# Reshaping a nanobody against a bacterial phosphoesterase

The target is a phosphoesterase from the Terrabacteria group: MTARIAVLSDVHGNALALEAVRKAIRKEKPDAILVAGDHALNGPDPVGAIAVLREMETEGAIIVQGNTDIAVADADYGAAFPWMAEGVPDPLRIAAEWAHNALDDEALSWLRRLPAERRLRIGETLVLVTHASPGSQTAGFDKDLDAGTTLERMSRTDARIICCGHTHLPEVRDFGWKQIVNDGSAGYVFDGDPTASWALVTLDDETVTAEIRRAEFDVLAVANAVSARSLPGDVYRAATIRTGKLVR

The starting nanobody, numbered sequentially along its chain: QVQLVESGGGLVQPGGSLRLSCAASGFTISDYHMGWYRQAPGKQRELVARFYNNGKTYYADSVKGRFTISGDNAKNTVYLQMNSLKPEDTAVYYCNAITAPTPGLTDYDLYWGQGTQVTVSS

Co-folded model of the target and the binder:
Amino acid sequence: MTARIAVLSDVHGNALALEAVRKAIRKEKPDAILVAGDHALNGPDPVGAIAVLREMETEGAIIVQGNTDIAVADADYGAAFPWMAEGVPDPLRIAAEWAHNALDDEALSWLRRLPAERRLRIGETLVLVTHASPGSQTAGFDKDLDAGTTLERMSRTDARIICCGHTHLPEVRDFGWKQIVNDGSAGYVFDGDPTASWALVTLDDETVTAEIRRAEFDVLAVANAVSARSLPGDVYRAATIRTGKLVR
Amino acid sequence: QVQLVESGGGLVQPGGSLRLSCAASGFTISDYHMGWYRQAPGKQRELVARFYNNGKTYYADSVKGRFTISGDNAKNTVYLQMNSLKPEDTAVYYCNAITAPTPGLTDYDLYWGQGTQVTVSS
């Protein structure tokens, strides 16, 4: 039994990047599409991004909630950003409020009602899609995470394949008995390549392979749209989009 | 036990017609997105047509206007009517089912049938 699974996440309101990834996914003719959260915050077009994702959902895409979706939908910054003990900085709060106010009640309800995790069974193989790691929307598989913590987070699911995002840094880790597939980010990537990142997972009986894929979009148009918004922090958001490097 | 059983394949001349059937057991097709895929020798499996649980349909460009997907909930069966067949339609045809997303649902299944051969040759 073979299966091809497309994985994307962290669209972050970048509808142009999402449309480019969707077009690339269609060419690969996947059997399933998994979307690992963080749909609206930061980018210039949360309305367009959610509209495309909802269309993909009606076509069978399996979509989960990310931590920033909680911030946008409910202003629950404690749940969304637990590492910010002194509260969220104004530029982050204002961006979340901007995205909230841009979205109608139906879109906000859609963000709010998304489950934190979803599972897909293909024959004997179980696939998990989660935003950060099994059981958490916020504790991810960071590049520098120690081996003991990595193994503990992996062990919280019986899934063979963990599909996730959150770090905005694409990475495939193969432990033999389990794989971690981090697609990076469709809309707000930090790996130094400004093109959209997504992943293609191929299951051939019990053999799992995964490949990070890129899609080109009009990076300058998105960066300019962010700049035109003139919110606090938009200068560094636009710079991040232009370069694919996190600018603070 | 979940099972998808395809039937109706065979040998046909160019311009001919076939009707494929996919009988489902172990689940109700109205809770799923049902699909037909095909795989020619040496090629990737490709989506041909989909029957979404809300009644909406999808067709690959290569088959639009020639193929029609339909469902019969009473028989728990999905059909693919294939008209104006061409040699490039030669492939093994697979039925599949994937759980339709709904609010709150967390567990999804993807099922495949064993396939039925369609050969279009002069």
């Amino acid at each position: 039994m073979t299966a091809r699974i497309a994985v994307l996440s962290d669209v972050h309101g970048n509808a142009l990047a999402l449309e480019a990834v969707r077009k690339a996914i269609r060419k690969e003719k996947p059997d399933a599409i998994l979307v690992a959260g963080d749909h609206a915050l930061n980018g210039p077009d949360p309305v367009g991004a959610i509209a495309v994702l909802r269309e993909m959902e009606t076509e069978g895409a399996i979509i989960v909630q990310g931590n920033t979706d909680i911030a946008v939908a409910d202003a629950d910054y404690g749940a969304a950003f637990p590492w910010m003990a002194e509260g969220v900085p104004d530029p982050l709060r204002i961006a979340a409020e901007w995205a909230h106010n841009a979205l109608d009640d139906e879109a906000l309800s859609w963000l709010r009602r998304l489950p934190a995790e979803r599972r897909l069974r293909i024959g004997e193989t179980l696939v998990l899609v989660t935003h950060a790691s099994p059981g958490s929307q916020t504790a991810g598989f960071d590049k520098d995470l120690d081996a003991g913590t990595t193994l503990e987070r992996m062990s919280r699911t019986d899934a063979r394949i963990i599909c996730c995002g959150h770090t905005h840094l694409p990475e495939v880790r193969d432990f033999g008995w389990k794989q971690i597939v981090n697609d990076g980010s469709a809309g707000y990537v930090f790996d130094g390549d400004p093109t959209a990142s997504w992943a293609l997972v191929t299951l051939d009986d019990e053999t799992v392979t995964a490949e990070i894929r890129r899609a080109e979009f009009d990076v300058l148009a998105v960066a300019n749209a962010v700049s035109a918004r003139s919110l606090p922090g938009d200068v560094y958001r636009a710079a991040t989009i232009r370069t694919g490097k996190l600018v603070r | 036990q979940v099972q998808l059983v395809e039937s109706g394949g065979g040998l046909v001349q160019p311009g001919g017609s076939l009707r494929l059937s996919c009988a489902a057991s172990g689940f109700t097709i109205s809770d799923y997105h049902m699909g037909w895929y095909r795989q020619a020798p040496g090629k990737q499996r490709e989506l041909v047509a989909r029957f979404y649980n809300n009644g909406k349909t999808y067709y690959a460009d290569s088959v639009k206007g020639r193929f029609t997907i339909s469902g019969d909930n009473a028989k728990n069966t999905v059909y693919l009517q294939m008209n104006s067949l061409k040699p490039e339609d030669t492939a093994v045809y697979y039925c599949n089912a994937i759980t339709a997303p709904t609010p709150g649902l967390t567990d999804y299944d993807l099922y495949w049938g064993q396939g039925t051969q369609v050969t279009v040759s002069s």

All structures and changes in binding here are computed predictions rather than experimental observations.

## CDR3 and its neighboring loops

Problem: What happens when the nanobody takes Y52R, P101D, L105F and L110W together? Its Tyr52 rests against target Glu59, Pro101 against Glu57 and Gly60, and Leu110 against Ile122. The backbones of Leu105 and Leu110 hydrogen-bond to target Arg118 and Arg121, respectively.

Solution: The mutant is predicted to be severely damaging, so the starting sequence remains the working design. No reliable binding arrangement emerges, and the blame cannot be divided among the substitutions.

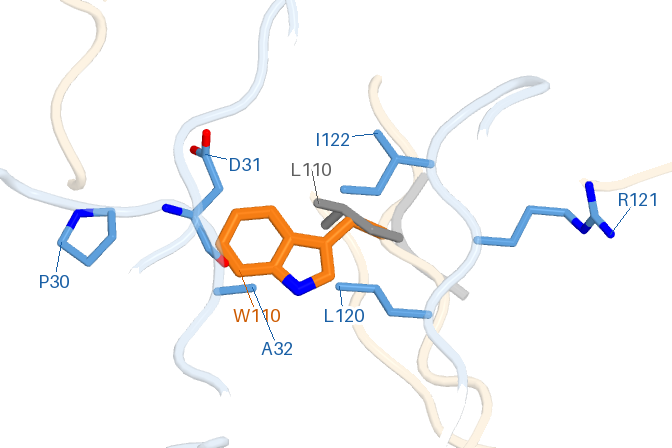
L110W is overlaid on the earlier pose near target Asp31, Arg121 and Ile122, with the old side chain gray, the new one orange and target residues blue. Each close-up shows one of several predicted models, with close polar atoms joined by dashes; the description keeps to bonds found in a majority of the models.

Problem: How does the set Y52F, P103R, D107G and D109Y fare? Binder Tyr52 contacts target Glu59, and Asp107 forms a salt bridge with target Arg119. Pro103 only grazes the target's Arg113 and Arg118, as Asp109 does its Leu120 and Arg121.

Solution: It is predicted to weaken binding greatly and is dropped. The nanobody's placement becomes uncertain. Removing two acids and adding an arginine beside an arginine-rich surface may be electrostatically costly.

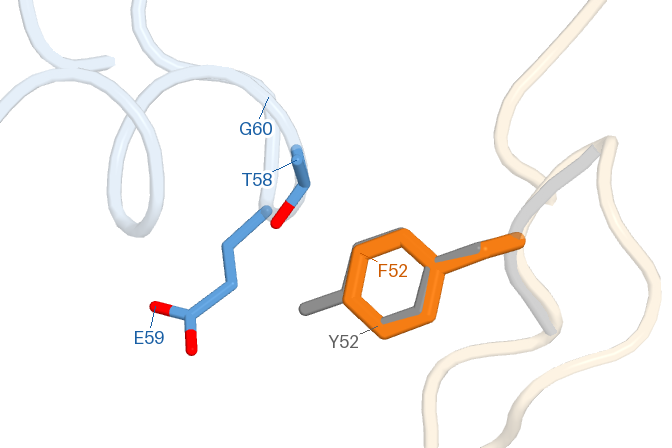
Y52F is overlaid on the earlier pose beside target Thr58, Glu59 and Gly60.

Problem: What follows from H33F, R50G, D107R and D109S? Binder His33 brushes target Thr58, Glu59 and Gly60, and Arg50 just reaches Glu59. Asp107 pairs with target Arg119, while Asp109 skims Leu120 and Arg121.

Solution: This combination is computed to be highly unfavorable and is set aside. It yields no dependable complex. Arg107 could repel the target arginine that aspartate attracted, though that substitution is not tested alone.

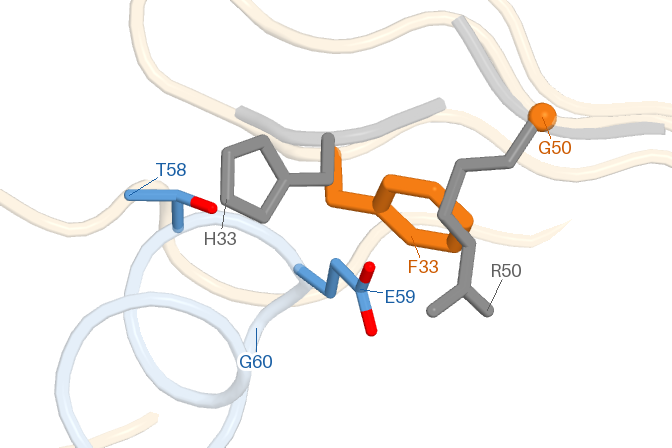
H33F and R50G are superimposed on the earlier pose near target Thr58, Glu59 and Gly60.

Problem: What about Y52R, I98V, D109I and L110W? Binder Tyr52 meets target Glu59, Ile98 lightly touches Asp31, Ala32, Ile62 and Leu120, and Asp109 skims Leu120 and Arg121. Binder Leu110 lies against target Ile122 and pairs its backbone with that of Arg121.

Solution: The mutant is predicted to be very harmful, and the working design stands. With no trustworthy pose, there are no contacts to explain the loss. It shares Y52R and L110W with the first mutant, which casts suspicion on both without isolating either.

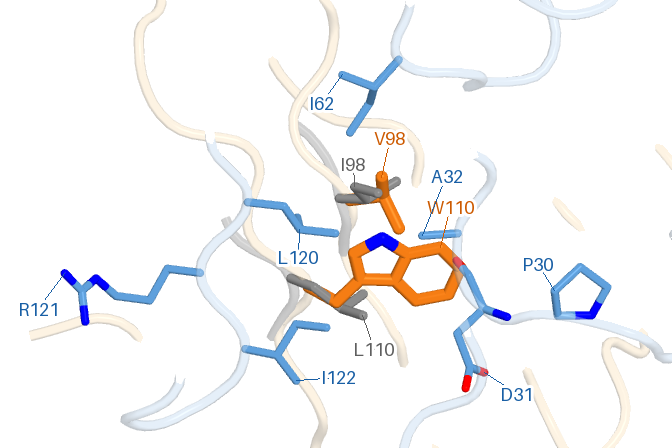
L110W and I98V are overlaid on the earlier pose among target Asp31, Ile62, Leu120 and Ile122.

Problem: How does the interface respond to H33S, P103G, T106G and L110P? Binder His33 and Pro103 make only glancing contacts. Thr106 and Leu110 rest on target Pro115 and Ile122, and their backbones pair with those of target Arg119 and Arg121.

Solution: Binding is predicted to weaken sharply, so none is kept. The bound arrangement is unresolved. Proline lacks the amide hydrogen used in strand pairing, and two glycines could loosen CDR3, so either effect may contribute.

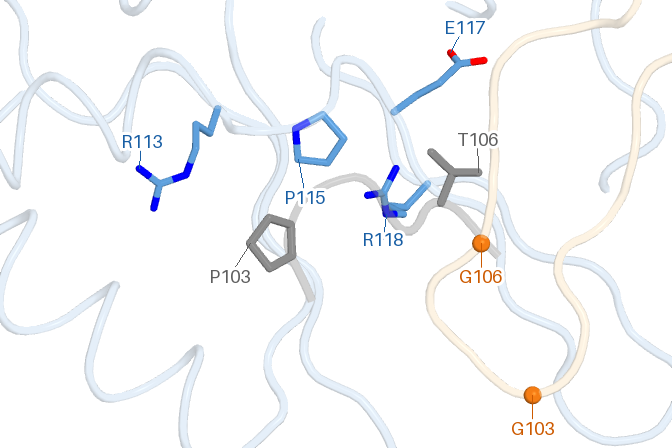
T106G and P103G appear with target Arg113, Pro115, Glu117 and Arg118.

Problem: What do Y52L, P101V, L105D and Y108Q do? Binder Tyr52 touches target Glu59, Pro101 touches Glu57 and Gly60, and the Leu105 backbone bonds to Arg118. Binder Tyr108 lies across target Ile62, Arg118 and Leu120, hydrogen-bonds to Arg118, and pairs backbones with Arg119 and Arg121.

Solution: Together they are predicted to be strongly damaging and are discarded. No convincing pose is found. Polar glutamine may be a poor cover for target Ile62 and Leu120, but the other substitutions could matter as much.

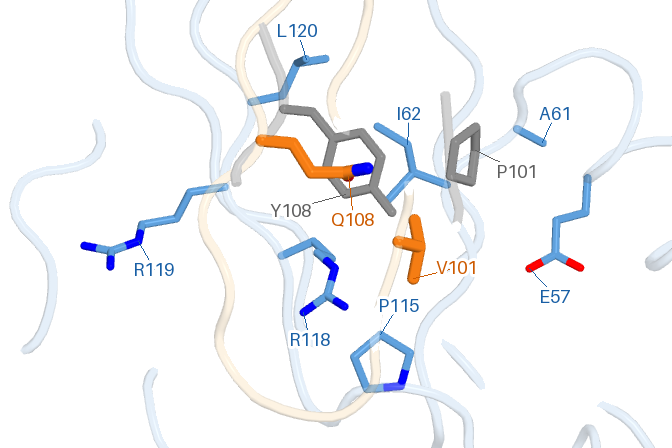
Y108Q and P101V are shown near target Glu57, Ile62, Arg118 and Leu120.

## Around target Gly60, Ile62 and Leu120

Problem: What does Y108L do alone? It replaces the binder tyrosine that covers target Ile62 and Leu120 and both touches and hydrogen-bonds to Arg118.

Solution: The substitution is predicted to be advantageous and enters the working design. Leu108 gives up target Arg118 but retains Ile62, Leu120 and the backbone pairing. This suggests that nonpolar contact matters more here than the tyrosine's hydrogen bond.

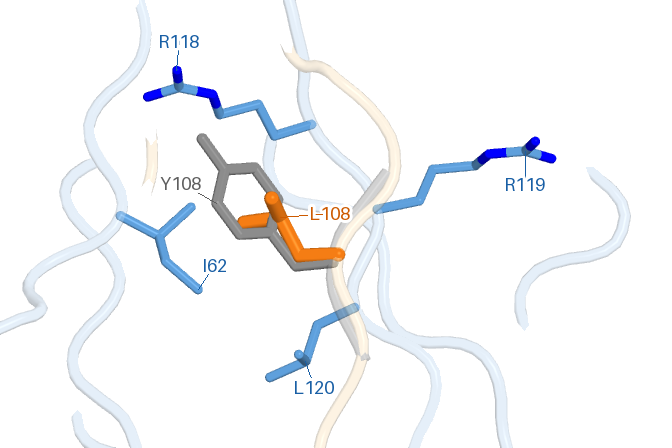
Y108L is shown with target Ile62, Arg118, Arg119 and Leu120.

Problem: Binder Ile98 now leans on target Leu120. What comes of I98L, which moves the side chain's branch outward?

Solution: It is predicted to strengthen binding and is carried forward. Leu98 settles against target Gly60 instead, and binder Thr106 regains contact with target Pro115. Since the two isomers match in size, shape is the likely reason.

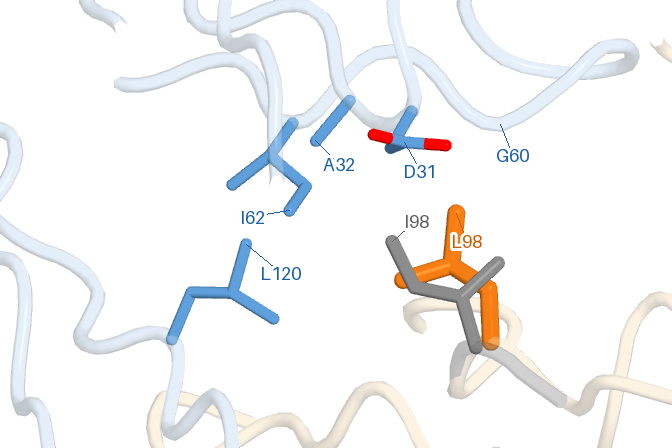
I98L appears among target Asp31, Ala32, Gly60, Ile62 and Leu120.

Problem: Binder His33 only skirts the target stretch from Glu57 to Gly60. How does H33R fare beside these partly acidic residues?

Solution: The mutant is computed to be very unfavorable, and histidine stays. Yet Arg33 hydrogen-bonds to the backbone of target Asp31, binder Asn54 bonds to target Thr58, and Leu108 reaches target Arg118. These gains do not explain the result, although confining a long, charged side chain may cost more than they repay.

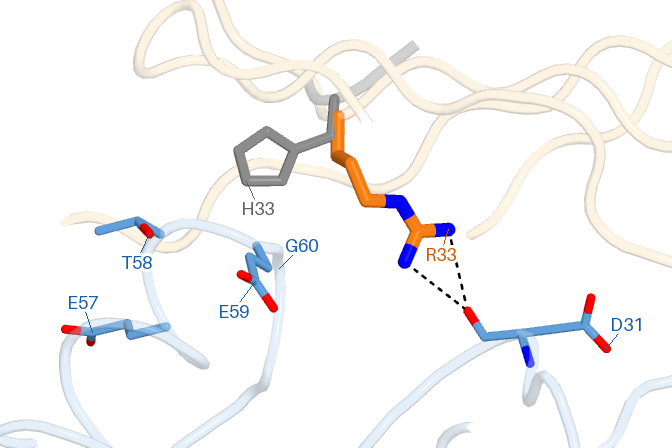
H33R is shown with target Asp31 and Glu57 through Gly60.

Problem: What is the joint effect of H33N, L105R, L108W and D109Y? Binder His33 skirts target Glu57 through Gly60, and the Leu105 backbone bonds to Arg118. Leu108 touches target Ile62 and pairs backbones with Arg119 and Arg121, while Asp109 grazes Leu120 and Arg121.

Solution: The set is predicted to be helpful, and all four join the working design. Asn33 hydrogen-bonds to the backbone of target Glu59. Trp108 spans target Ile62, Arg118 and Leu120 with the backbone pairing intact, Tyr109 lies against Arg121, and Arg105 has no lasting partner.

Elsewhere, binder Leu47 meets target Lys29, Asn54 bonds to Thr58, and Lys56 forms a salt bridge with Glu55. Binder Arg45 loses its bond to the backbone of target Thr2, Thr102 its bond to Arg118, and Thr106 its contact with Pro115. Broader aromatic packing and new polar contacts plausibly outweigh these losses, but no single substitution can take the credit.

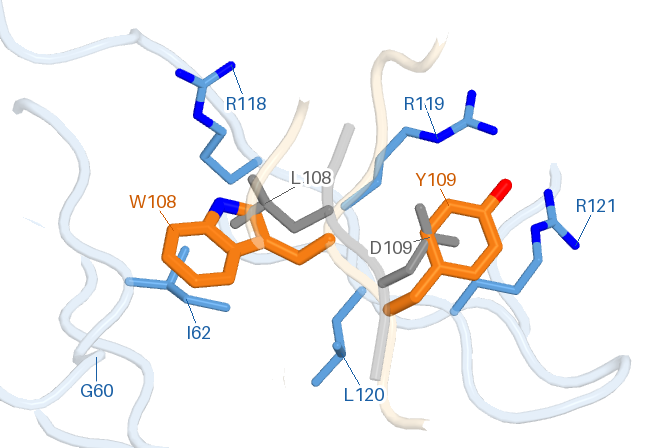
L108W and D109Y are drawn with target Ile62, Arg118, Leu120 and Arg121.

## The margins of the interface

Problem: Binder Gly104, in CDR3, has no persistent contact with the target. Does G104T make a difference?

Solution: It is predicted to be severely harmful, so glycine remains. The complex can no longer be placed with confidence. The loop may need a backbone turn that glycine makes easily and branched threonine resists.

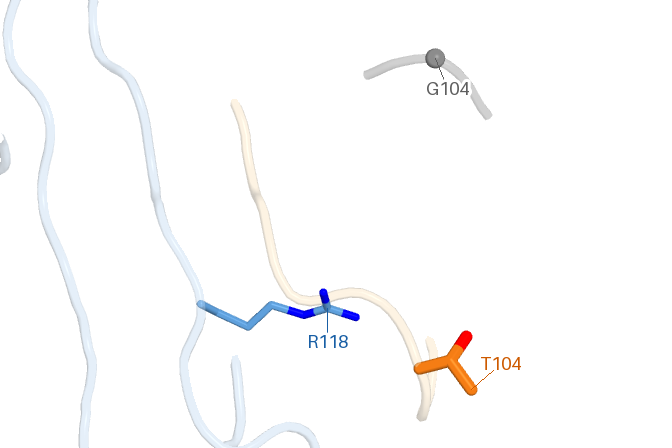
G104T is overlaid on the earlier pose near target Arg118.

Problem: Binder Tyr32, in CDR1, also lacks a persistent target contact. Does Y32N make a difference?

Solution: This substitution is computed to be favorable and is retained. Asn32 has no steady partner on the target either, so contacts offer no explanation. An indirect effect on loop shape is possible.

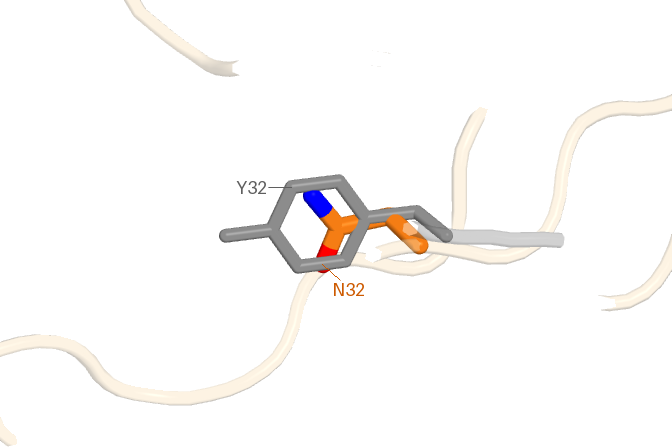
Y32N is shown with no target residue close enough to draw.

## The Arg118 to Ile122 strand and the surface beside it

Problem: In the current working design, binder Leu98 only brushes target Asp31, Gly60 and Leu120. What does L98F do?

Solution: A large weakening of binding is predicted, and leucine is kept. Phe98 does press against target Ala32, Gly60, Ile62 and Leu120, so lost contact is not the evident cause. The rigid ring may crowd a space that leucine fits comfortably.

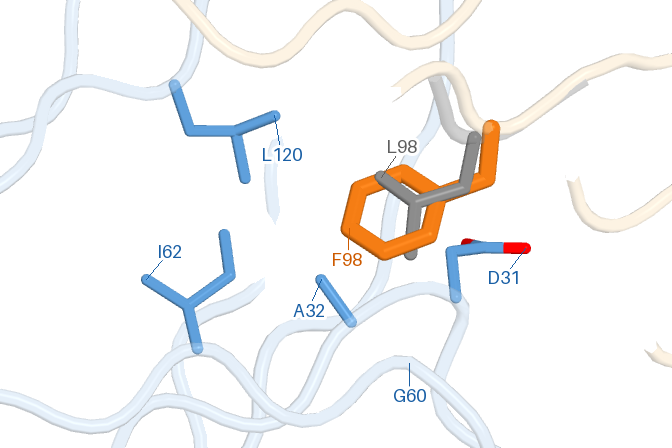
L98F appears among target Ala32, Gly60, Ile62 and Leu120.

Problem: Binder Asp107 lies against target Arg119 and forms salt bridges with both Arg119 and Arg121. What happens with D107P?

Solution: The substitution is predicted to be damaging and is not adopted. Pro107 still touches target Arg119, but the salt bridges vanish and binder Trp108 loses contact with target Arg118. The negative charge probably matters, consistent with the earlier mutants that removed it, although proline may also distort the backbone.

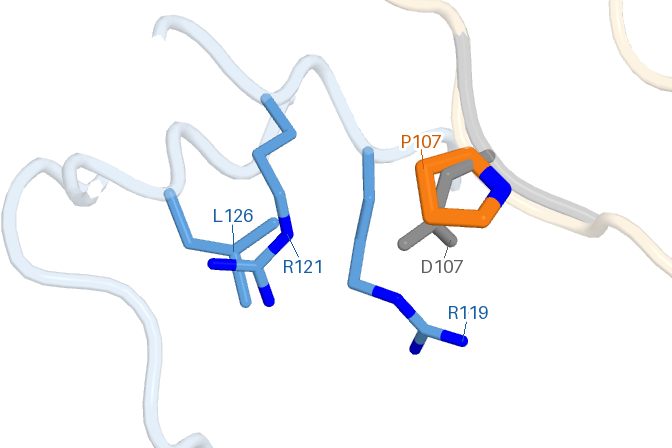
D107P is shown with target Arg119, Arg121 and Leu126.

Problem: Binder Tyr52 rests against target Glu59. How does Y52N compare?

Solution: It is computed to be unfavorable, leaving tyrosine in place. Asn52 still touches Glu59, but binder Asn33 and Trp112 lose their hydrogen bonds to the backbones of target Glu59 and Thr2, respectively. The larger tyrosine may help set the angle at which the nanobody sits.

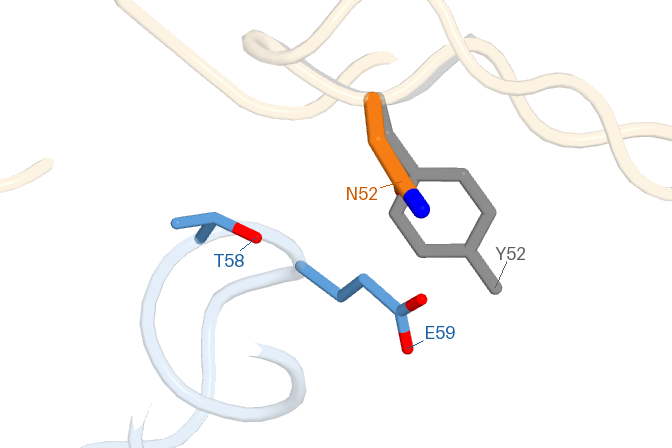
Y52N is drawn beside target Thr58 and Glu59.

Problem: Binder Leu110 contacts target Asp31 and Ile122 while pairing backbones with Arg121. What results from L110D?

Solution: The mutant is predicted to be highly damaging and is left behind. No reliable pose emerges. A carboxylate would likely repel target Asp31 and give up the nonpolar contact with Ile122. The earlier tryptophan and proline mutants also fared badly, though each carried other substitutions.

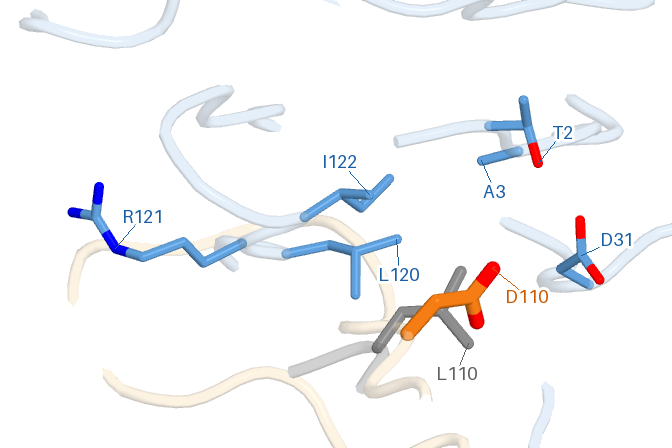
L110D is overlaid on the earlier pose near target Asp31, Arg121 and Ile122.

## The whole interface

The best design overall carries Y32N, H33N, I98L, L105R, Y108W and D109Y, a combination predicted to be strongly advantageous over the start.

Its sequence: QVQLVESGGGLVQPGGSLRLSCAASGFTISDNNMGWYRQAPGKQRELVARFYNNGKTYYADSVKGRFTISGDNAKNTVYLQMNSLKPEDTAVYYCNALTAPTPGRTDWYLYWGQGTQVTVSS

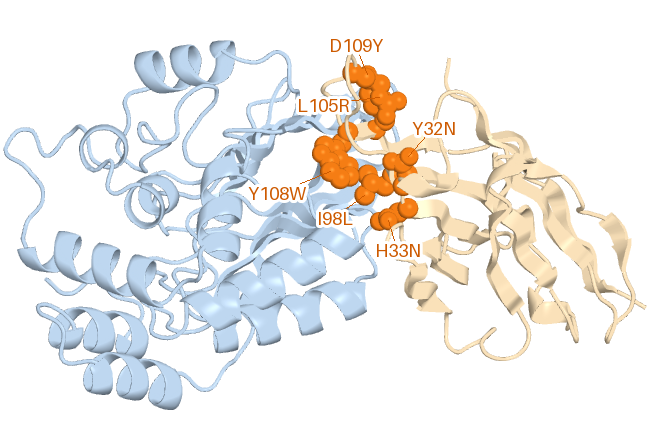
The final complex shows the target in pale blue and the binder in pale orange, with side chains that differ from the start as orange spheres.

The predictions favor a CDR3 that runs along the target's strand, with binder positions 108 and 110 pairing backbones with target Arg119 and Arg121. They favor an acid at 107 to meet those arginines, a hydrophobic side chain at 108 over target Ile62 and Leu120, and leucine at both 98 and 110. Leucine at 108 is supported on its own, whereas Trp108, Tyr109 and Asn33 are supported only as a group with Arg105.

Beside the strand, the favored design sets binder Asn33, Tyr52, Asn54 and Lys56 against the target helix bearing Glu55, Thr58 and Glu59. Framework residues Tyr37, Arg45, Leu47 and Trp112 hold the target's amino terminus and its Lys29 to Asp31 loop. Away from direct contact, the predictions prefer glycine at binder position 104 and asparagine at 32.

They argue against arginine at binder position 33, phenylalanine at 98, an acid at 110, shrinking Tyr52 to asparagine and trading Asp107 for proline. On this surface, added contacts alone do not ensure stronger predicted binding.